Biochemist: The target is an arrestin-like N-terminal domain-containing protein from Rosistilla: MISIQLDREEGVYAPGDLLECNWRIGRIGLDEIQSVEASVLWYTEGKGDEDFSVHHFVRVSGEQLRKLGDSYQHSLVTALPMSPLTYDGQLLRIRWCVRLRIFLPNENDTVWQQPFFLGYADSDA

The starting design is a 65-residue minibinder: DEDEELIRAFQRALRRELMDDQDVESIEVEEYDEESRRVKFIIRFPGSDVELFFTVDLDDLEEEQ

A model of the two together, with the target as the first chain:
């Protein structure tokens, strides 16, 4: 029904890399969707309050979704920033993801996430 | 006082932990509410105008003692 695919199967990126994300929405539910927002963002976990920031996003209206149909591959492309990097500390953790938010009538929004790693991996750098 | 010392100690620990993994430009205390004992840190990274807010209860920082 809904699929999100990153251009890298392992989901590992270095600062400054291009990220391409593709998604499709199946026929079921297209009539009810008001809009879709695909965002590249980071958020925090840990002892403190959650913080987050959107690096890049695209929005597709429900009208556009219906005109293009269920076979159309939607996409988002952005250069990833130099910071903040993915971080796994005890008090603070920083996570990156592509988030697909589907807006439905009566505040019935749904969220789909595809996590990815932003940083310098030893073996893949 | 004790809160100020705890805040500074945490600030140093957080900076050290992050600097092991990535560059940090600054960690500053944005707000401190003495009544609730909550502190808001702003973390900034070099080459970016992005600010990360880390708001935490000082009681959570002391609990492991």
């Amino acid at each position: 029904m809904i699929s999100i695919q990153l251009d890298r199967e392992e989901g590992v990126y270095a600062p400054g890399d291009l990220l391409e994300c593709n998604w499709r929405i199946g026929r079921i539910g297209l009539d009810e969707i008001q809009s879709v927002e695909a965002s590249v963002l980071w958020y925090t976990e840990g002892k403190g309050d959650e913080d987050f920031s959107v690096h890049h996003f695209v929005r597709v209206s429900g009208e556009q979704l219906r005109k293009l149909g269920d076979s159309y591959q939607h996409s988002l492309v952005t250069a990833l920033p130099m910071s903040p990097l993915t971080y796994d500390g005890q008090l603070l953790r920083i996570r990156w993801c592509v988030r697909l938010r589907i807006f439905l009538p009566n505040e019935n929004d749904t969220v789909w996430q595809q996590p990815f790693f932003l940083g310098y991996a030893d073996s893949d750098a | 006082d004790e809160d100020e010392e705890l805040i500074r100690a945490f600030q140093r620990a957080l900076r050290r932990e992050l600097m092991d993994d990535q560059d940090v430009e600054s960690i500053e205390v944005e707000e401190y509410d003495e009544e609730s004992r909550r502190v808001k840190f702003i973390i900034r990274f070099p080459g970016s105008d992005v600010e990360l807010f880390f708001t935490v209860d000082l009681d959570d920082l002391e609990e492991e003692q």

How does it sit?

Structural biologist: Every structure and change in binding here is computed, not measured. The binder's first helix lies along a target loop, with F10, L14, E17, L18 and D21 spread across the target's Y87, L91 and L92. Its third strand makes backbone hydrogen bonds to the target's D49 and D51, while binder L52 rests among the target's W42, T44, L92 and I94. Binder R38 forms a salt bridge with target D49.

Biochemist: Judge the F10Y+I43K variant: does predicted binding drop?

Structural biologist: Yes, sharply. In the first helix, F10 leans on the target's L91, which tyrosine only grazes. In the second strand, I43 brushes target L92, while lysine finds no lasting partner. Both substitutions bring polar groups near leucines, a plausible cost, but I can't apportion it. We keep the starting design.

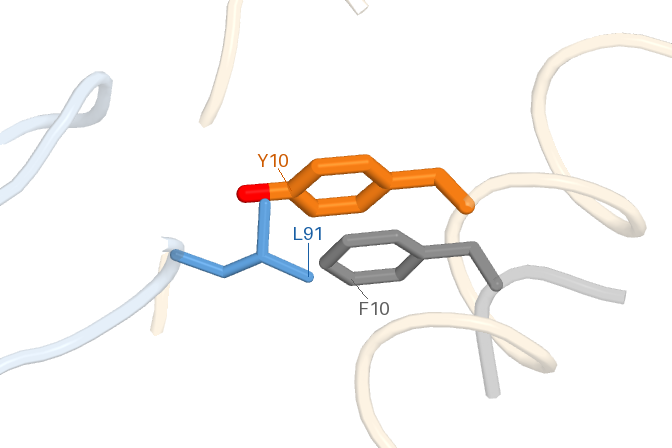
F10Y beside target L91, with the old side chain in gray, the new one in orange and target residues in blue. Each close-up shows one of several predicted models, with close polar atoms joined by dashes; some don't hold up in repeat predictions, and the text doesn't count them.

Biochemist: Tighter or looser binding after F54H?

Structural biologist: Looser, by prediction, so it is set aside. F54, on the third strand, touches the target's G48, L91 and L92. Histidine keeps L92 and hydrogen-bonds to the L91 backbone, but the binder's L52 and V56 lose contacts. That bond probably doesn't repay putting a polar ring among leucines.

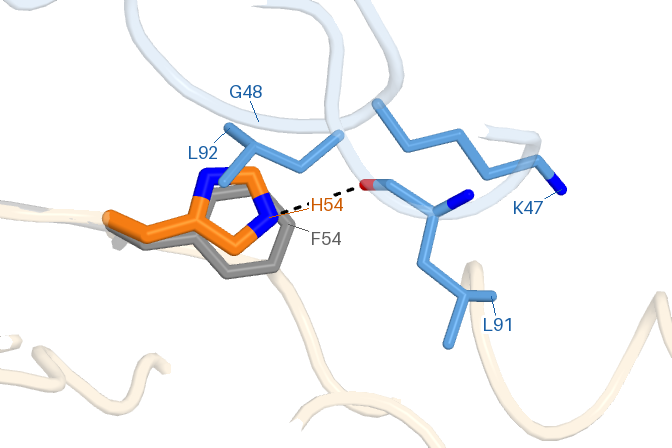
F54H with target K47, G48, L91 and L92.

Biochemist: Say the binder carries F54I instead. Gain, loss, or no real change?

Structural biologist: A predicted gain, making this the best design so far. Isoleucine touches only the target's L92, but binder L14 now reaches target L91, and the backbone of binder L18 bonds to target Y87. A smaller side chain that is still hydrophobic may let the helix settle more snugly.

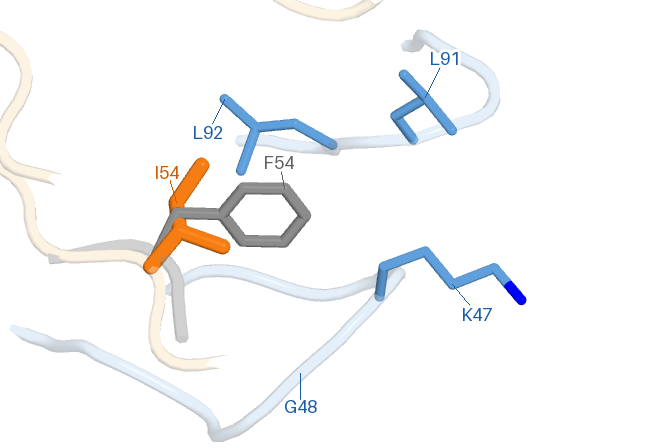
F54I with target K47, G48, L91 and L92.

Biochemist: In your view, is R38N+E51M a gain or a loss?

Structural biologist: Seemingly a loss in the model, so we leave it. Asparagine on the second strand gives up the salt bridge to target D49. Binder position 51 only skims the target's W42 and D51, as either glutamate or methionine. The missing charge pair is the likelier cause, though neither substitution appears alone.

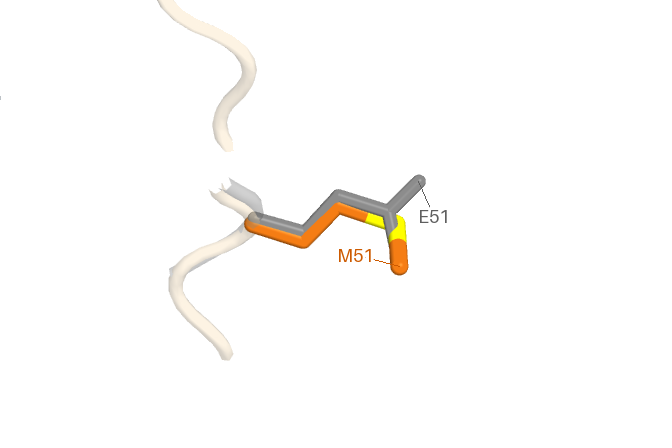
E51M, with no target residue near enough to be drawn.

Biochemist: Would F10I strengthen the binder's grip?

Structural biologist: No, the predicted grip weakens greatly, and F10 stays. In the best design so far, its ring touches the target's K47 and L91; isoleucine holds neither. Further along the helix, L14 and E17 lose contacts too. Hydrophobicity alone seems insufficient here, and the reach of the ring probably matters.

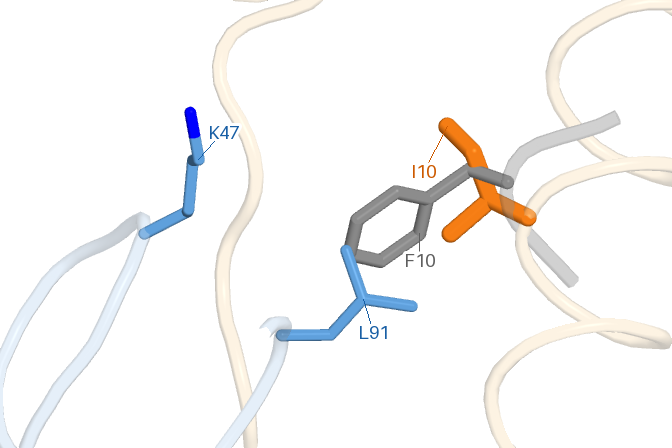
F10I with target K47 and L91.

Biochemist: Does F53H+I54F make it bind better?

Structural biologist: No, predicted binding stays about the same, and we keep F53 and I54. Histidine preserves the backbone bond to target D51 but loses the phenylalanine's snug contact with it. The restored F54 touches target K47 and L91 instead of L92, while binder L14 and E17 shed contacts. So isoleucine's advantage may depend on its neighbours, or the two substitutions may offset each other.

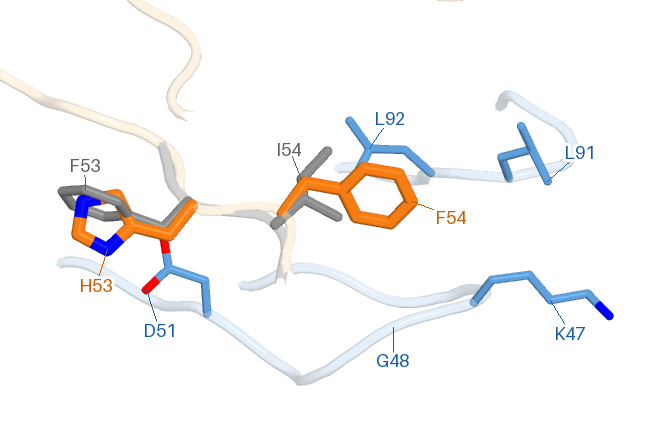
F53H+I54F with target K47, G48, D51, L91 and L92.

Biochemist: Judge S48D+T55D: does binding drop?

Structural biologist: No, it climbs in the prediction, and this becomes the best design so far. The binder's loop residue S48 grazes target S83, whereas aspartate has no stable contact. On the third strand, D55 keeps the threonine's backbone pairing with target D49, but puts two negative charges close together. The contacts don't explain this gain.

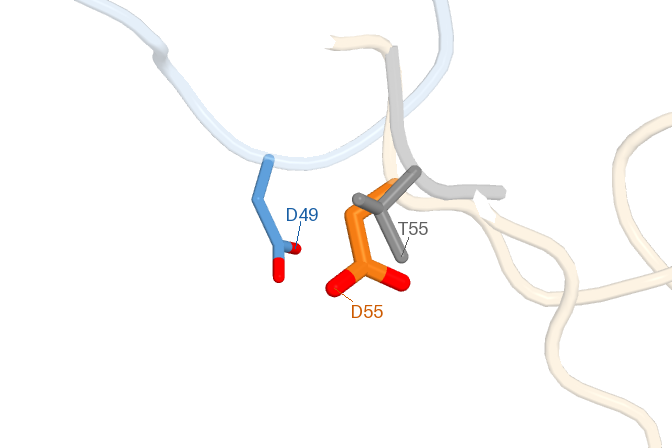
T55D beside target D49.

Biochemist: Tighter or looser with V56F?

Structural biologist: Looser, the model says, so valine stays. V56 fits against the target's K47 and G48, while phenylalanine finds no steady contact. The binder shifts: its F45, G47 and D48 gain contacts, but its L52 leaves the target's W42 and T44. I infer that the ring is too bulky for this spot.

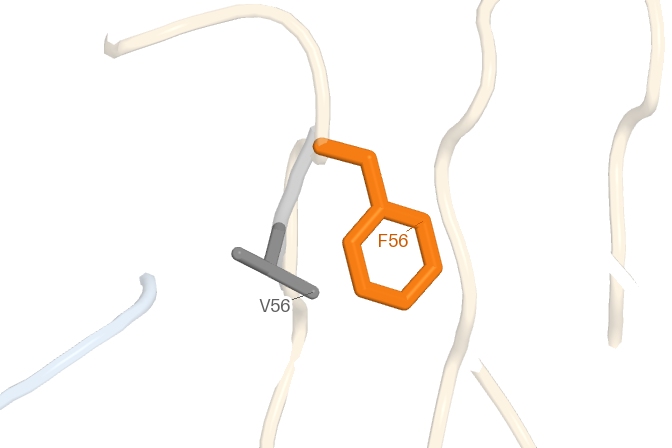
V56F, with the old binder overlaid on the new pose and no target residue close enough to be drawn.

Biochemist: Suppose we put in D55E+D60S. Gain, loss, or no real change?

Structural biologist: No real change is predicted, and neither is adopted. E55 retains both the backbone pairing and the like-charge proximity to target D49, as you might expect when the main chain does the bonding. In the second helix, the backbone of D60 bonds to target K47, which serine merely brushes. That bond seems dispensable, unless E55 compensates.

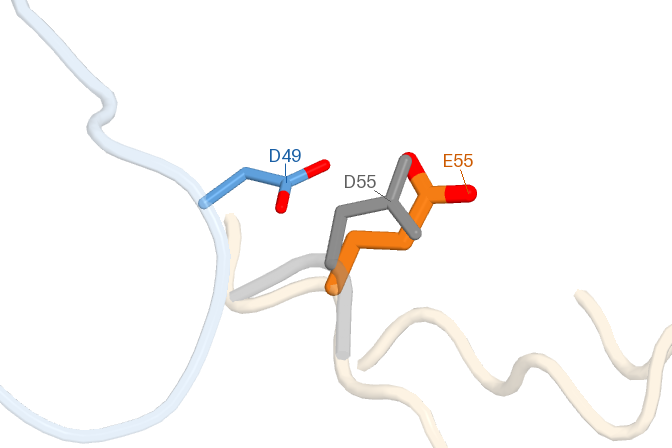
D55E beside target D49.

Biochemist: Would you call Q22L a gain or a loss?

Structural biologist: Seemingly neither; a predicted wash, so Q22 remains. This loop glutamine touches target L85 and hydrogen-bonds to its backbone. Leucine cannot make that bond and lies against target Y87 instead, while a hydrogen bond to Y87 passes from binder E17 to D21. It looks like an even exchange.

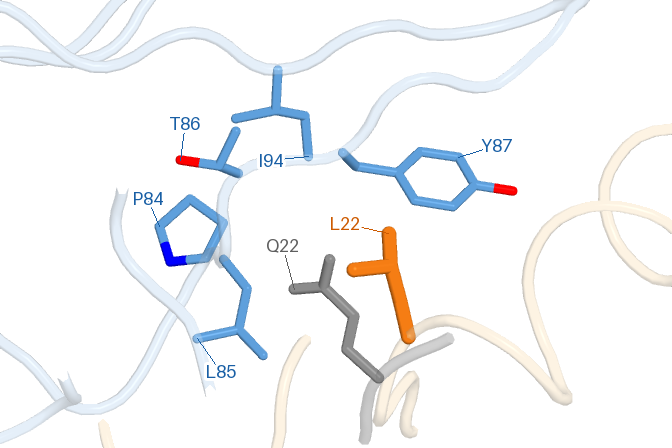
Q22L with target P84, L85, T86, Y87 and I94.

Biochemist: Would D60E+E64L strengthen its hold on the target?

Structural biologist: Yes, computed binding strengthens, giving a new best design so far. Both lie in the second helix. E60 trades the backbone bond to target K47 for close contact with that lysine and a hydrogen bond to the target's G48 backbone. E64 had no steady partner, but leucine reaches target K47 and L91, although binder I54 loses target L92. Longer reach and added nonpolar contact could both help; I can't separate them.

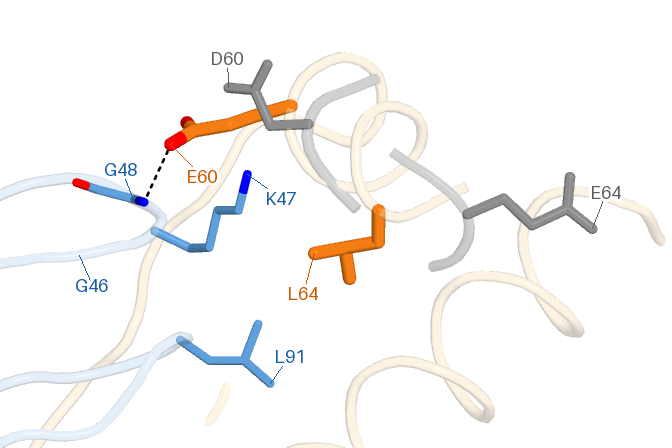
D60E+E64L with target G46, K47, G48 and L91.

Biochemist: Does E17L+E51R improve binding?

Structural biologist: No, it is predicted to bind far worse and is discarded. By now E17, in the first helix, hydrogen-bonds to target Y87 and to the backbone of target Q90, L91 and L92. Leucine keeps just a main-chain bond to Y87 and contact with L91, and binder L14 loses both target leucines. Binder position 51 stays peripheral as arginine, so I suspect the missing carboxylate, which is well suited to accepting bonds from backbone amides.

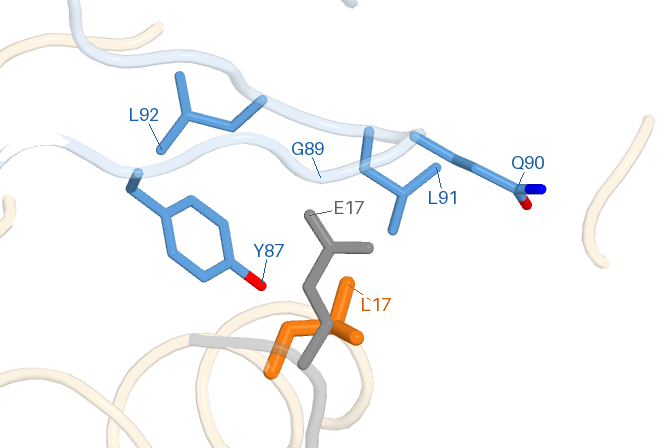
E17L with target Y87, G89, Q90, L91 and L92.

Biochemist: Judge E17I+L52M: does binding fall?

Structural biologist: Yes, it falls in the prediction, so we pass over it. I17 only rests against target Y87, with the glutamate's hydrogen bonds gone. On the third strand, M52 keeps the leucine's contacts with target W42, T44 and I94, and swaps L92 for P84. With that patch still covered, position 17 is the likelier culprit.

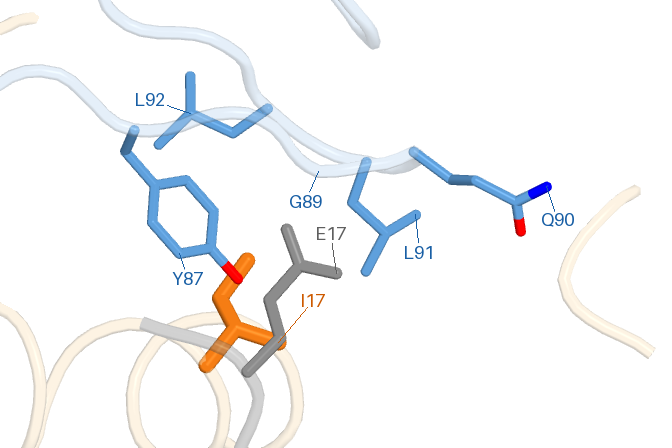
E17I with target Y87, G89, Q90, L91 and L92.

Biochemist: Tighter or looser after D21I+E60S?

Structural biologist: Much looser, as modelled, and neither is kept. Position 21, in the first helix, touches target Y87 either way, but binder L18 loses its backbone bond to that tyrosine. S60 gives up the glutamate's hold on target K47 and G48, leaving a backbone bond to K47. Serine was tolerated here earlier, though in place of aspartate and with different neighbours, so either substitution could be responsible.

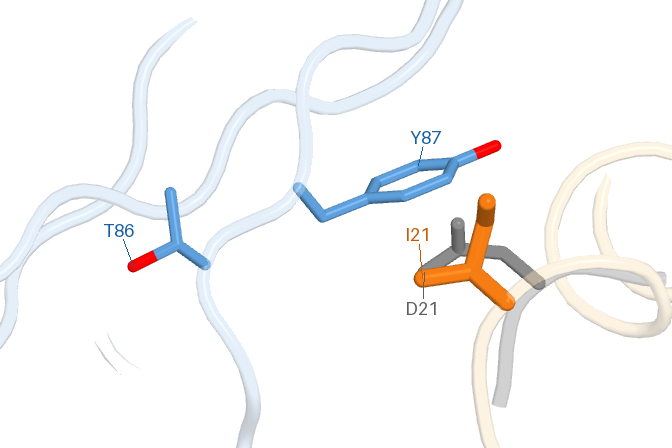
D21I with target T86 and Y87.

Biochemist: Say we introduce E17S+R38Y. Gain, loss, or no real change?

Structural biologist: A large predicted loss, so E17 and R38 stay. Serine still hydrogen-bonds to target Y87 but seems too short to reach the backbone from Q90 to L92. Tyrosine forfeits the salt bridge to target D49. Binder E60 gains a salt bridge with target K47, apparently too little to offset two lost polar anchors.

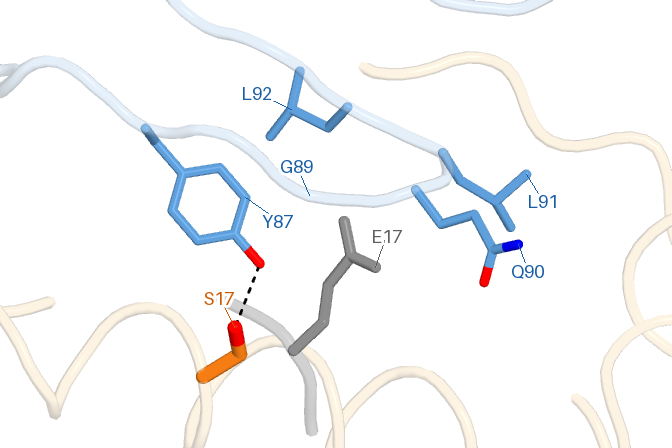
E17S with target Y87, G89, Q90, L91 and L92.

Biochemist: How do you read L14I+E17A, as a gain or a loss?

Structural biologist: Seemingly a heavy loss in the model, and it goes no further. I14 keeps target L91 but lets go of L92, and A17 retains only its main-chain bond to target Y87. Every replacement of E17 accompanies weaker predicted binding, which points to its hydrogen bonds, although each comes with a second substitution.

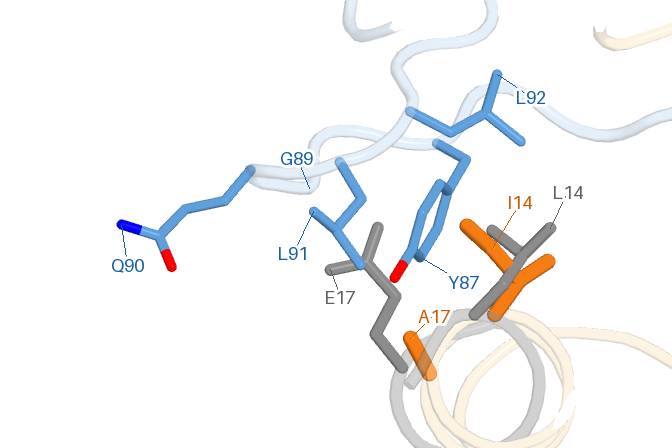
L14I+E17A with target Y87, G89, Q90, L91 and L92.

Biochemist: Would V50T strengthen the grip?

Structural biologist: No, predicted binding stays roughly where it was, and V50 is retained. This loop valine lies against target S83 and P84. Threonine, similar in shape, keeps both contacts and adds hydrogen bonds to S83. These may only repay the cost of taking its hydroxyl out of water.

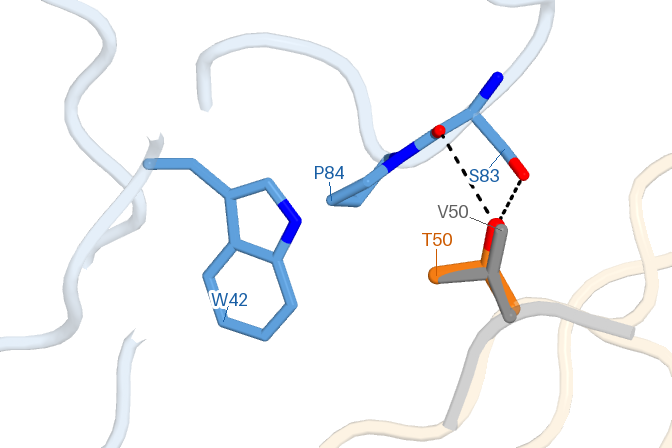
V50T with target W42, S83 and P84.

Biochemist: Which design comes out best overall?

Structural biologist: The one carrying S48D+F54I+T55D+D60E+E64L. It is predicted to bind far better than the start, with a confidently modelled interface. Its sequence is: DEDEELIRAFQRALRRELMDDQDVESIEVEEYDEESRRVKFIIRFPGDDVELFIDVDLDELEELQ

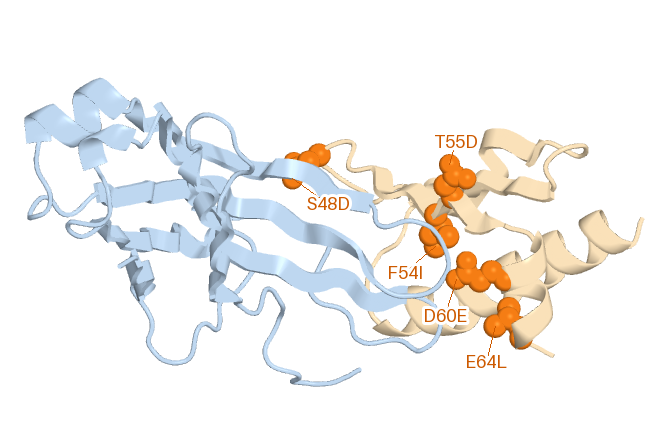
The final complex, with the target in pale blue, the binder in pale orange and side chains that differ from the start as orange spheres.

Biochemist: So what does this target want from a binder?

Structural biologist: The predictions favor a helix that meets the target's Y87 to L92 stretch with phenylalanine at binder position 10, leucine at 14, and glutamate at 17 to bond with the loop's backbone. Alongside it, they favor a strand paired with target D49 and D51, carrying leucine at 52 over the patch around target W42, and compact hydrophobic residues at 54 and 56. Arginine at 38 supplies a charge partner for target D49. Glutamate at 60 with leucine at 64 covers target K47, G48 and L91, and aspartates at 48 and 55 are favored as a pair, for unclear reasons.

Binder positions 22 and 50 appear more forgiving. The predictions argue against losing the ring at 10, placing histidine at 54 or a bulky ring at 56, and, judging from paired substitutions, giving up E17 or R38 or combining isoleucine at 21 with serine at 60.